The target is an NAD-binding protein from Halosimplex.

Target sequence: MVLGDARRRMNDVLARPRKTMVVGTSREAQTLACRLAEDFDVTFVSDQEELLTGDRTADFDTEYAALDDGSDLSMLDLSVDAAVVAAGRDRINMLAAQHIRTRCDVDRLVVRVNDPSRESAFAALDAETICPTDVLEPAIRSSLDDS

Starting minibinder sequence: NSKSKILEELEERLTDVLSRNDEYENAEEFSEELNEIIDEAYENGITASEYFDIASSAFDQVFGSEEEEEEED

Here is the predicted structure of the unmutated complex.
Amino acid sequence: MVLGDARRRMNDVLARPRKTMVVGTSREAQTLACRLAEDFDVTFVSDQEELLTGDRTADFDTEYAALDDGSDLSMLDLSVDAAVVAAGRDRINMLAAQHIRTRCDVDRLVVRVNDPSRESAFAALDAETICPTDVLEPAIRSSLDDS
Amino acid sequence: NSKSKILEELEERLTDVLSRNDEYENAEEFSEELNEIIDEAYENGITASEYFDIASSAFDQVFGSEEEEEEED
Repeated sequence: MVLGDARRRMNDVLARPRKTMVVGTSREAQTLACRLAEDFDVTFVSDQEELLTGDRTADFDTEYAALDDGSDLSMLDLSVDAAVVAAGRDRINMLAAQHIRTRCDVDRLVVRVNDPSRESAFAALDAETICPTDVLEPAIRSSLDDS
Repeated sequence: NSKSKILEELEERLTDVLSRNDEYENAEEFSEELNEIIDEAYENGITASEYFDIASSAFDQVFGSEEEEEEED
């Protein structure tokens, strides 16, 4: 009986695309939102207005938030299943993650962390952390070792 | 007097909480302490931008500045 209940809840989740917020400040983050939109119901949130309009935004929703000075973070309060915080600076990512964990009820929080020494603070917010260097290093090492 | 002093006290609390991030039993406990600071800030008329400034300063005190400074040269 317990296994049947768990399986049923899993099927309910998989029956619809997860609502996913992607927070970013660059073309790289917009590209991430675009690729995730192939499988998720994506809203891209940025302070860079040029990233919120145009042909590249056709497959995802867009919203503005004042990420650079924190004056208006209300769009981080979207009702979503998951949040991806992938701006280029750890400070912005920490502040956005704090806002999400203290003001929102988001099941999964994935955060880009540029400096590995800061990872524990994000983990303390129950965030899954991804350090770009940790991802990139194995691929580069493998390329260098192809003998 | 009073607003500047409140901001200074809140920054100290934020710095302390961030510096002890690995001492919390779970994320809910850590988040509740942060939320209490945020709530106190707003109750005392601190704007979101002012809170962002002290939180950024606390981040820098605990983790160091990550910006590339162009102040000298």

All structures and binding outcomes described here are computational predictions, and none has been measured.

## Mutant 1: the acidic tail

For E66->H, the prediction is that binding goes down. In the parent, this tail glutamate forms a salt bridge with target R118 and hydrogen bonds to the backbone of target D90 and R91. The mutant cannot be placed reliably, but losing the carboxylate probably costs more than is gained by easing repulsion from target D90.

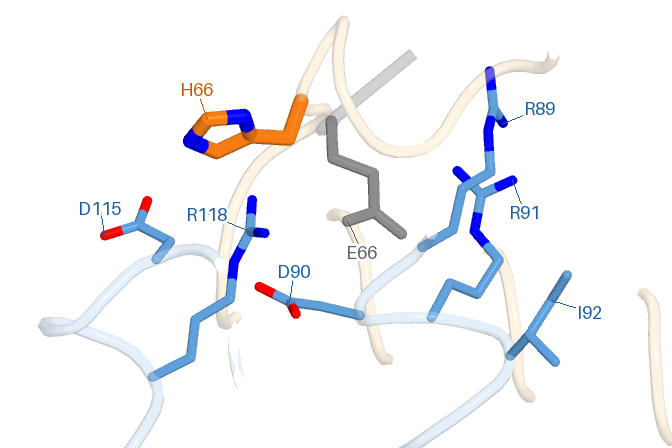
E66->H overlaid on the parent's pose near target R89, D90, R91 and R118, with the old side chain gray, the new one orange and target residues blue. The close-ups each come from a single predicted structure, whose polar contacts are dashed; the description keeps to bonds found in a majority of the models.

## Mutant 2: a serine in helix 2

The S31->N mutant should bind the target more tightly than the parent. Serine only grazes target R101, T102 and L125, whereas the longer asparagine rests against L125, plausibly filling a gap. Binder I38 also gains contact with target R103. This mutant becomes the parent.

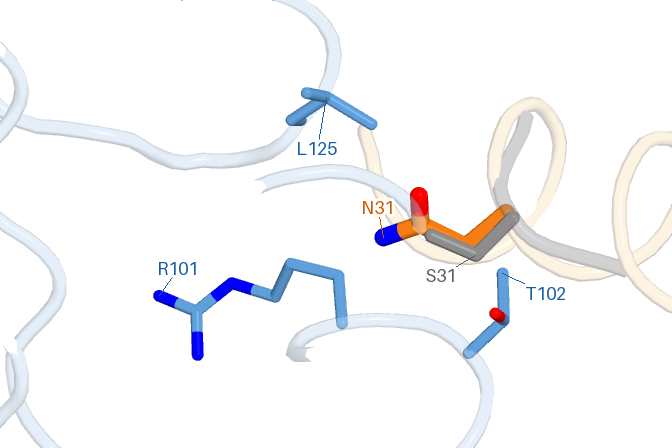
S31->N beside target R101, T102 and L125.

## Mutant 3: the glycine after helix 3

G64->W is predicted to be a strongly affinity-reducing change. The glycine lies at the start of the tail, just brushing target R118. No dependable complex emerges with tryptophan, which may hinder a backbone turn that glycine allows. The parent stays.

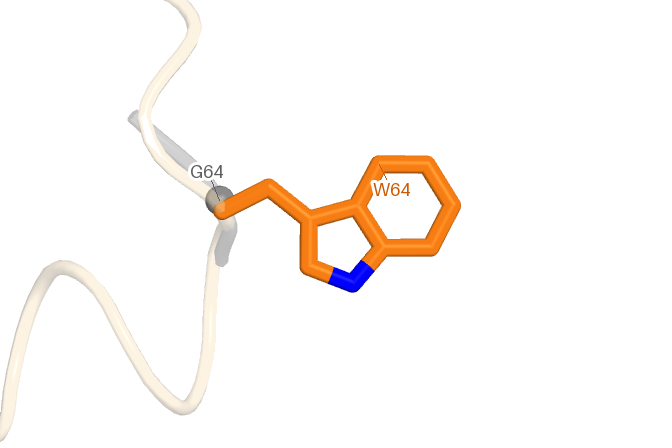
G64->W overlaid on the parent's pose, with no target residue near enough to be drawn.

## Mutant 4: a leucine in helix 1

Introduced into this binder, L18->F is expected to impair binding. Leucine scarcely reaches target Q98, and the mutant's placement is uncertain. Phenylalanine adds bulk but offers the glutamine amide no hydrogen-bonding partner, which may be why it does not help.

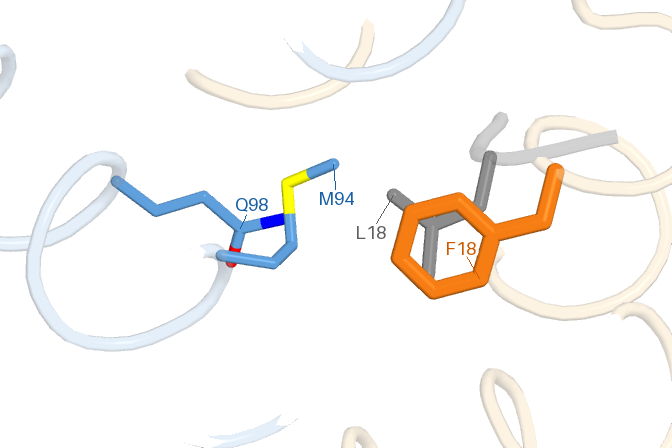
L18->F near target M94 and Q98.

## Mutant 5: helix 1 and the tail

With L18->Y, N21->H and E69->D together, predicted binding rises sharply. Y18 hydrogen bonds to target Q98, using a hydroxyl that phenylalanine lacks, and binder Y51 now bonds to Q98 too. H21 gives up the asparagine's bond to the target A121 backbone but keeps the one to S120, and lies against S120, A121 and A124. Binder residue 69 has no lasting contact in either form. Helix 1 is the likelier source of the gain, although no mutation is isolated. All three are carried forward.

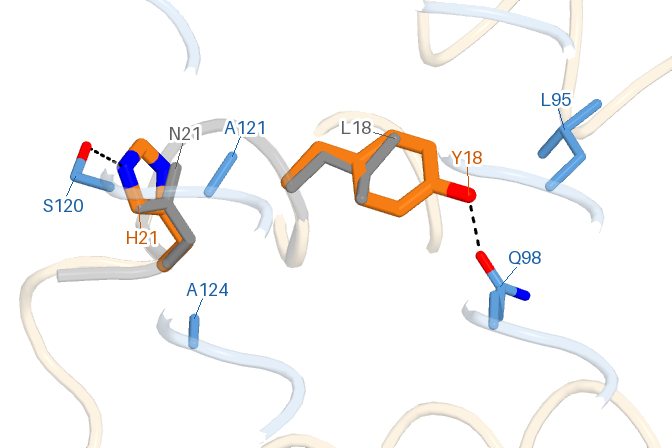
L18->Y and N21->H with target L95, Q98, S120, A121 and A124.

## Mutant 6: helices 2 and 3 and the tail

The N31->D, F59->L, E67->D mutant should bind far more weakly than the parent. There, N31 hydrogen bonds to the target L125 backbone, F59 nestles among target D90, R91, M94 and R118, and E67 pairs with target R89 and R91. The mutant has no trustworthy binding mode. Losing an amide donor, an aromatic ring or the glutamate's reach could each contribute.

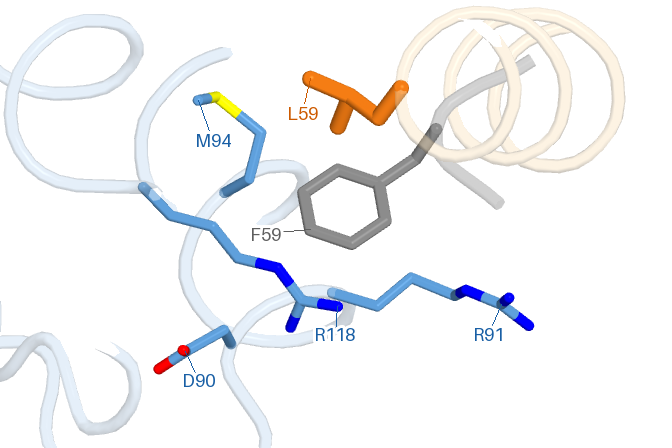
F59->L among target D90, R91, M94 and R118.

## Mutant 7: all three helices

Combining H21->N, L34->F and F52->M is predicted to reduce affinity greatly. N21 retains the hydrogen bond to target S120 but covers less surface, and F34 meets target Q98 as leucine does. M52 keeps target L73 and L95 but leaves the loop from L67 to G70. Binder N31 also loses its hold on target L125. New contacts elsewhere, including binder Y18 with target M94, apparently do not compensate.

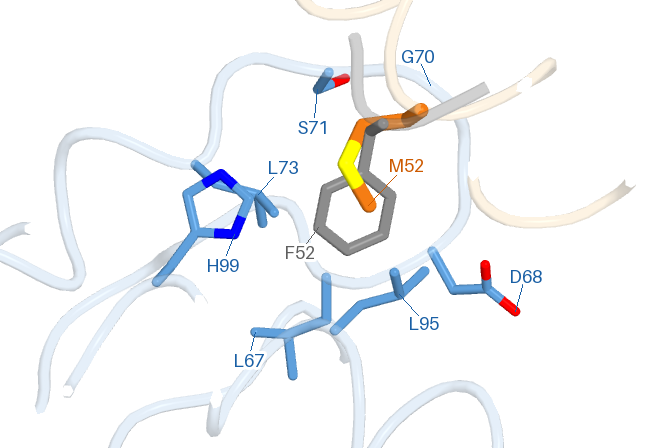
F52->M near target L67, D68, G70, L73 and L95.

## Mutant 8: the middle of helix 2

L34->K is expected to impair binding severely. The parent's leucine sits against target Q98, and the lysine mutant finds no well-defined pose. A charged amine is probably costly in a space that suits a hydrocarbon side chain.

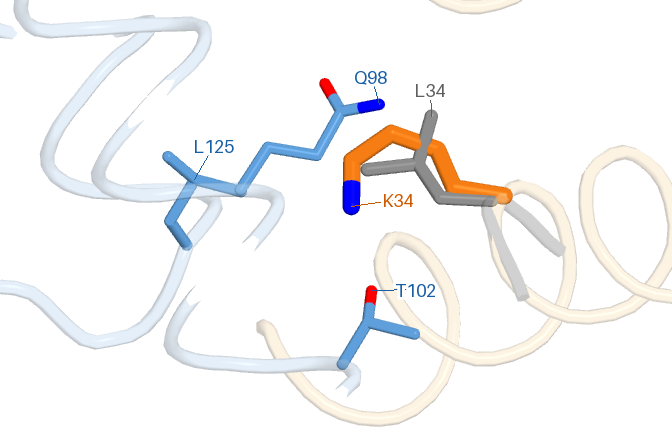
L34->K beside target Q98, T102 and L125.

## Mutant 9: a phenylalanine in helix 3

For F52->M alone, predicted binding falls. Methionine still reaches target D68, D69 and L95 but loses L67, G70 and L73, suggesting that a flexible chain covers this patch less well than a flat ring. The drop is smaller than in mutant 7, so the other mutations there probably add to the damage.

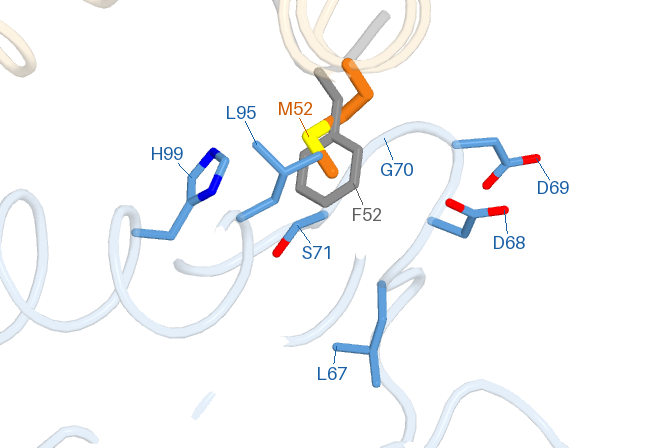
F52->M with target L67, D68, D69, G70 and L95.

## Mutant 10: three aromatic residues

The F30->G, Y42->F, F63->L mutant should bind much less tightly than the parent. Binder F30 normally covers target A124 and L125, F63 lies against target R118 and A121, and Y42 only skims target R103. The mutant's position is unresolved. Removing the phenylalanine rings likely strips away nonpolar contact, and glycine may loosen helix 2, but the effects cannot be separated.

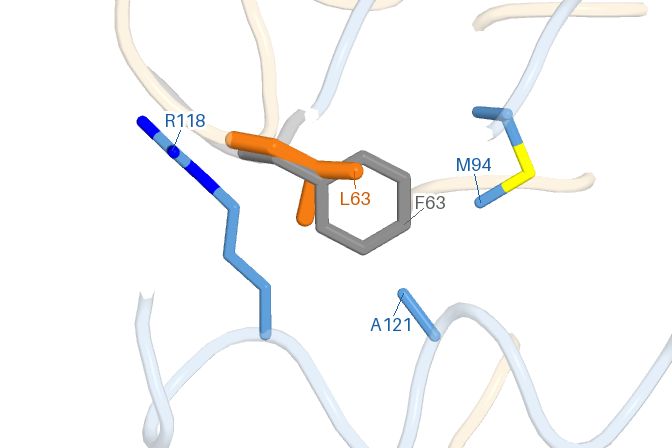
F63->L near target M94, R118 and A121.

## Mutant 11: an asparagine in helix 2

N35->E is computed to be an affinity-enhancing change. Glutamate keeps the contact with target T102 but loses the asparagine's hydrogen bond to target R103. Meanwhile, binder N31 gains contact with target R101, and binder Y42 with R103. No new salt bridge appears, so the benefit may come from these adjustments or from general attraction to the nearby arginines. The mutant becomes the parent.

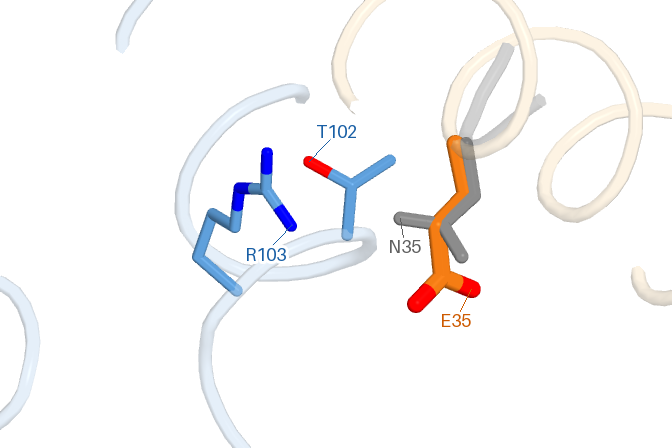
N35->E beside target T102 and R103.

## Mutant 12: helices 2 and 3

Together, N31->Q, I38->V and F59->Y are predicted to impair binding. Q31 reproduces the asparagine's contacts, but the shorter V38 largely withdraws from target T102 and R103, and Y59 loses the phenylalanine's contact with target R118. The backbone hydrogen bond from binder G64 to R118 also disappears. Thinner packing at either site could explain the decline.

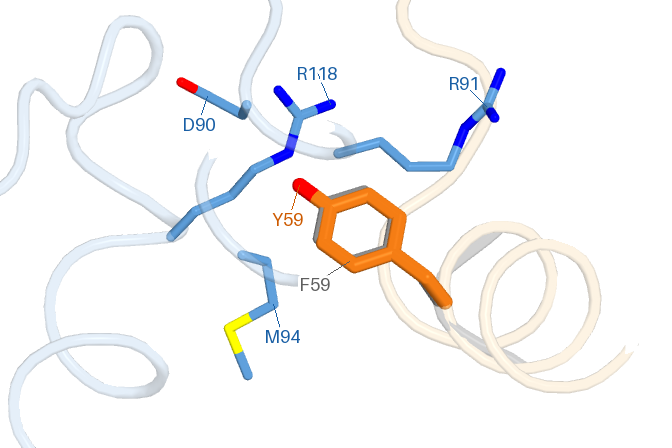
F59->Y among target D90, R91, M94 and R118.

## Mutant 13: further along the tail

For E68->D, modelled binding is down. Neither side chain engages the target persistently, and the only difference elsewhere is that binder F52 regains target L73. The contacts do not explain this result.

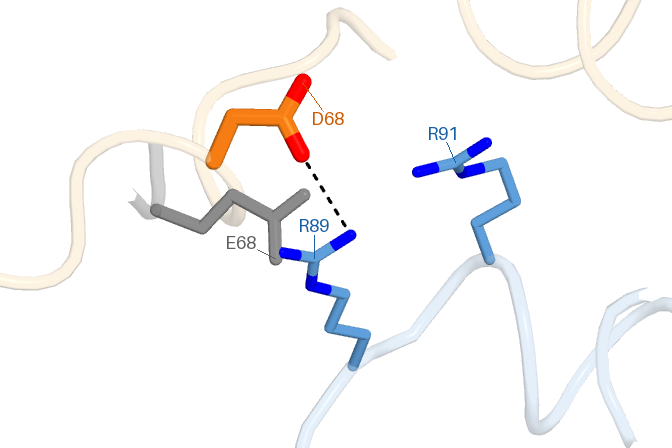
E68->D near target R89 and R91.

## Mutant 14: two rings and a charge

The F30->W, E35->R, F52->H mutant should bind far less tightly than the parent. W30 and H52 touch the same target residues as the phenylalanines they replace, and R35 adds hydrogen bonds to the backbone of target R101 and T102, although binder I38 loses T102. The contacts hardly account for so large a fall. Positive charge near the target's arginines and a polar ring against target L95 are both possible costs.

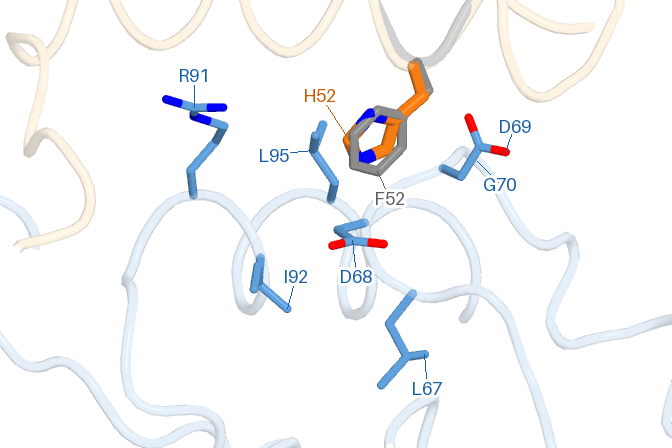
F52->H near target D68, D69, G70 and L95.

## Mutant 15: position 34 again

L34->A is predicted to reduce affinity sharply. Alanine still touches target Q98, which binder Y18 now also leans on, while binder Y42 loses target R103. A methyl group probably leaves leucine's space underfilled. Taken with the lysine mutant, this suggests that both size and nonpolar character matter here.

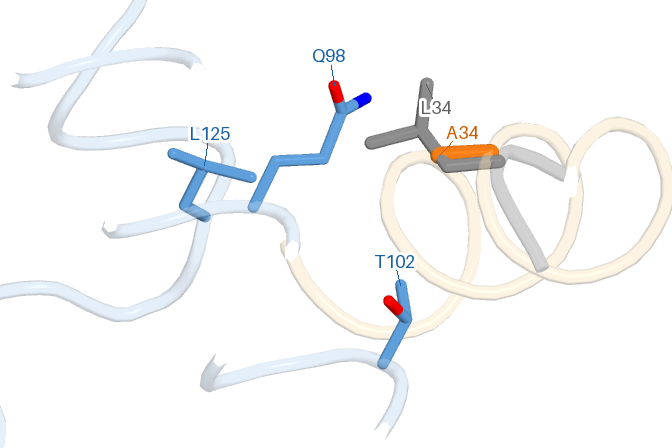
L34->A beside target Q98, T102 and L125.

## Mutant 16: helix 3 and the tail

The combination of A48->P, A55->N and E66->D is expected to impair binding greatly. Both alanines are marginal to the interface, whereas P48 meets target D69, and N55 touches target L95 and hydrogen bonds to Q98. However, binder Y51 loses its own bond to Q98, perhaps through competition. The shorter D66 keeps the salt bridge to target R118 but loses the bond to the R91 backbone. The added contacts apparently do not repay these losses.

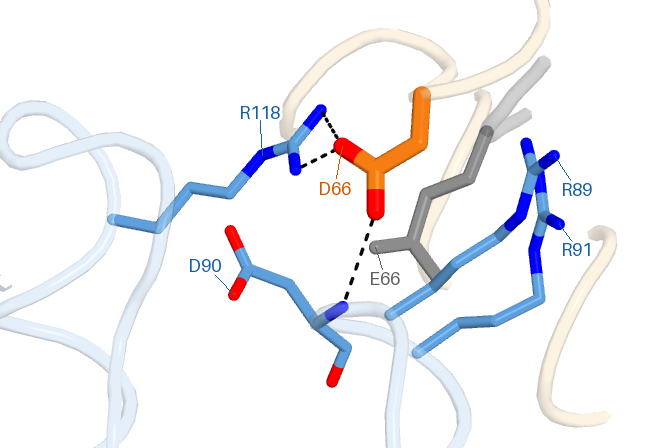
E66->D with target R89, D90, R91 and R118.

## Mutant 17: three larger side chains

With Y18->W, N31->R and G64->Y, predicted binding drops steeply. W18 still hydrogen bonds to target Q98 and spreads over M94, A121 and L125. Yet R31 trades target L125, including the backbone hydrogen bond, for T102, and Y64 loses glycine's bond to target R118. Binder E66 also slips from target R89 and the D90 backbone. Disruption of the tail would fit the G64->W result, though the blame cannot be apportioned.

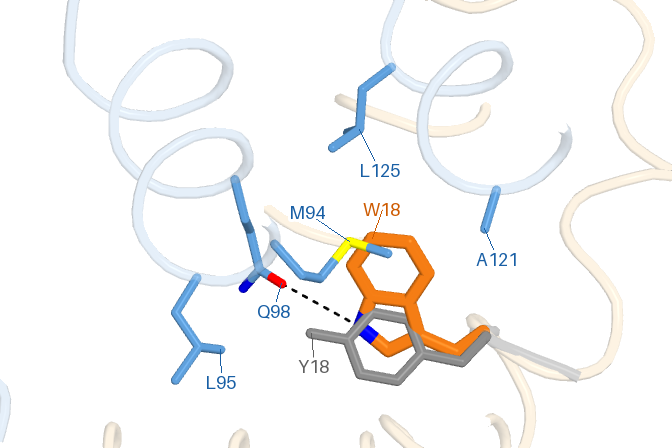
Y18->W among target M94, L95, Q98, A121 and L125.

## Mutant 18: two rings and the tail

The F52->H, F59->W, E68->D mutant should bind much more weakly than the parent. H52 keeps the phenylalanine's partners and adds a hydrogen bond to the target G70 backbone, W59 extends to target F122, and binder D68 remains unengaged. E68->D is unfavorable alone, but the contacts do not explain the larger loss here. Histidine may again be too polar beside target L95.

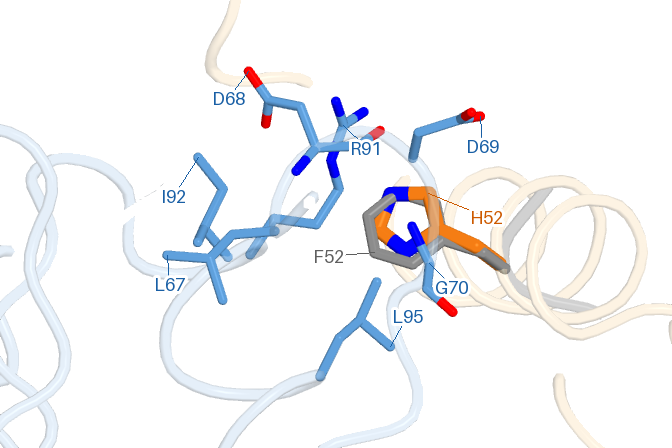
F52->H with target D68, D69, G70 and L95.

## What the target asks of a binder

The best design is mutant 11, which carries L18->Y, N21->H, S31->N, N35->E and E69->D. Its modelled interface is confident, and it is predicted to bind far better than the starting design.

Final sequence: NSKSKILEELEERLTDVYSRHDEYENAEEFNEELEEIIDEAYENGITASEYFDIASSAFDQVFGSEEEDEEED

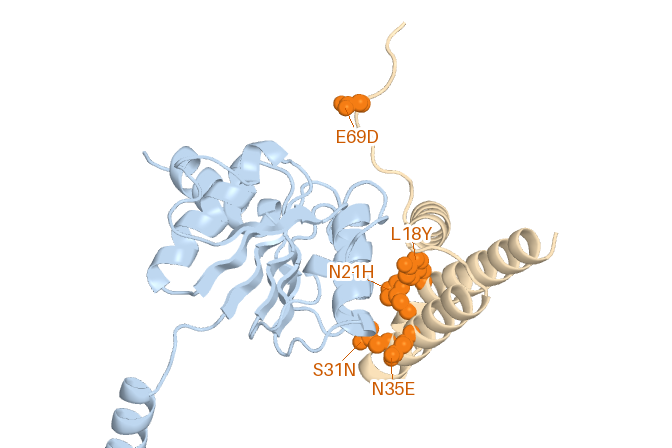
The final complex, with the target pale blue, the binder pale orange and side chains that differ from the start as orange spheres.

The predictions favor a nonpolar center of closely fitted side chains. Single mutations support leucine at binder position 34, against target Q98, and phenylalanine at 52, between target L95 and the D68 to G70 loop. Binder F30, I38, F59 and F63 extend this surface, although they are changed only in combinations.

Around that center, the predictions favor hydrogen-bonding side chains: tyrosines at 18 and 51 for target Q98, histidine at 21 for target S120, and asparagine at 31 for the target L125 backbone. Acids suit the arginine-rich edges, with binder E35 and D39 near target R103 and binder E66 paired with target R118. Glycine is preferred at 64, and glutamate over aspartate at 68, for reasons the contacts leave open.

The changes to avoid are shrinking or charging position 34, replacing the ring at 52, adding bulk at 64 and removing the acid at 66. Larger rings and extra hydrogen bonds do not guarantee better predicted binding, particularly when established contacts are lost alongside them.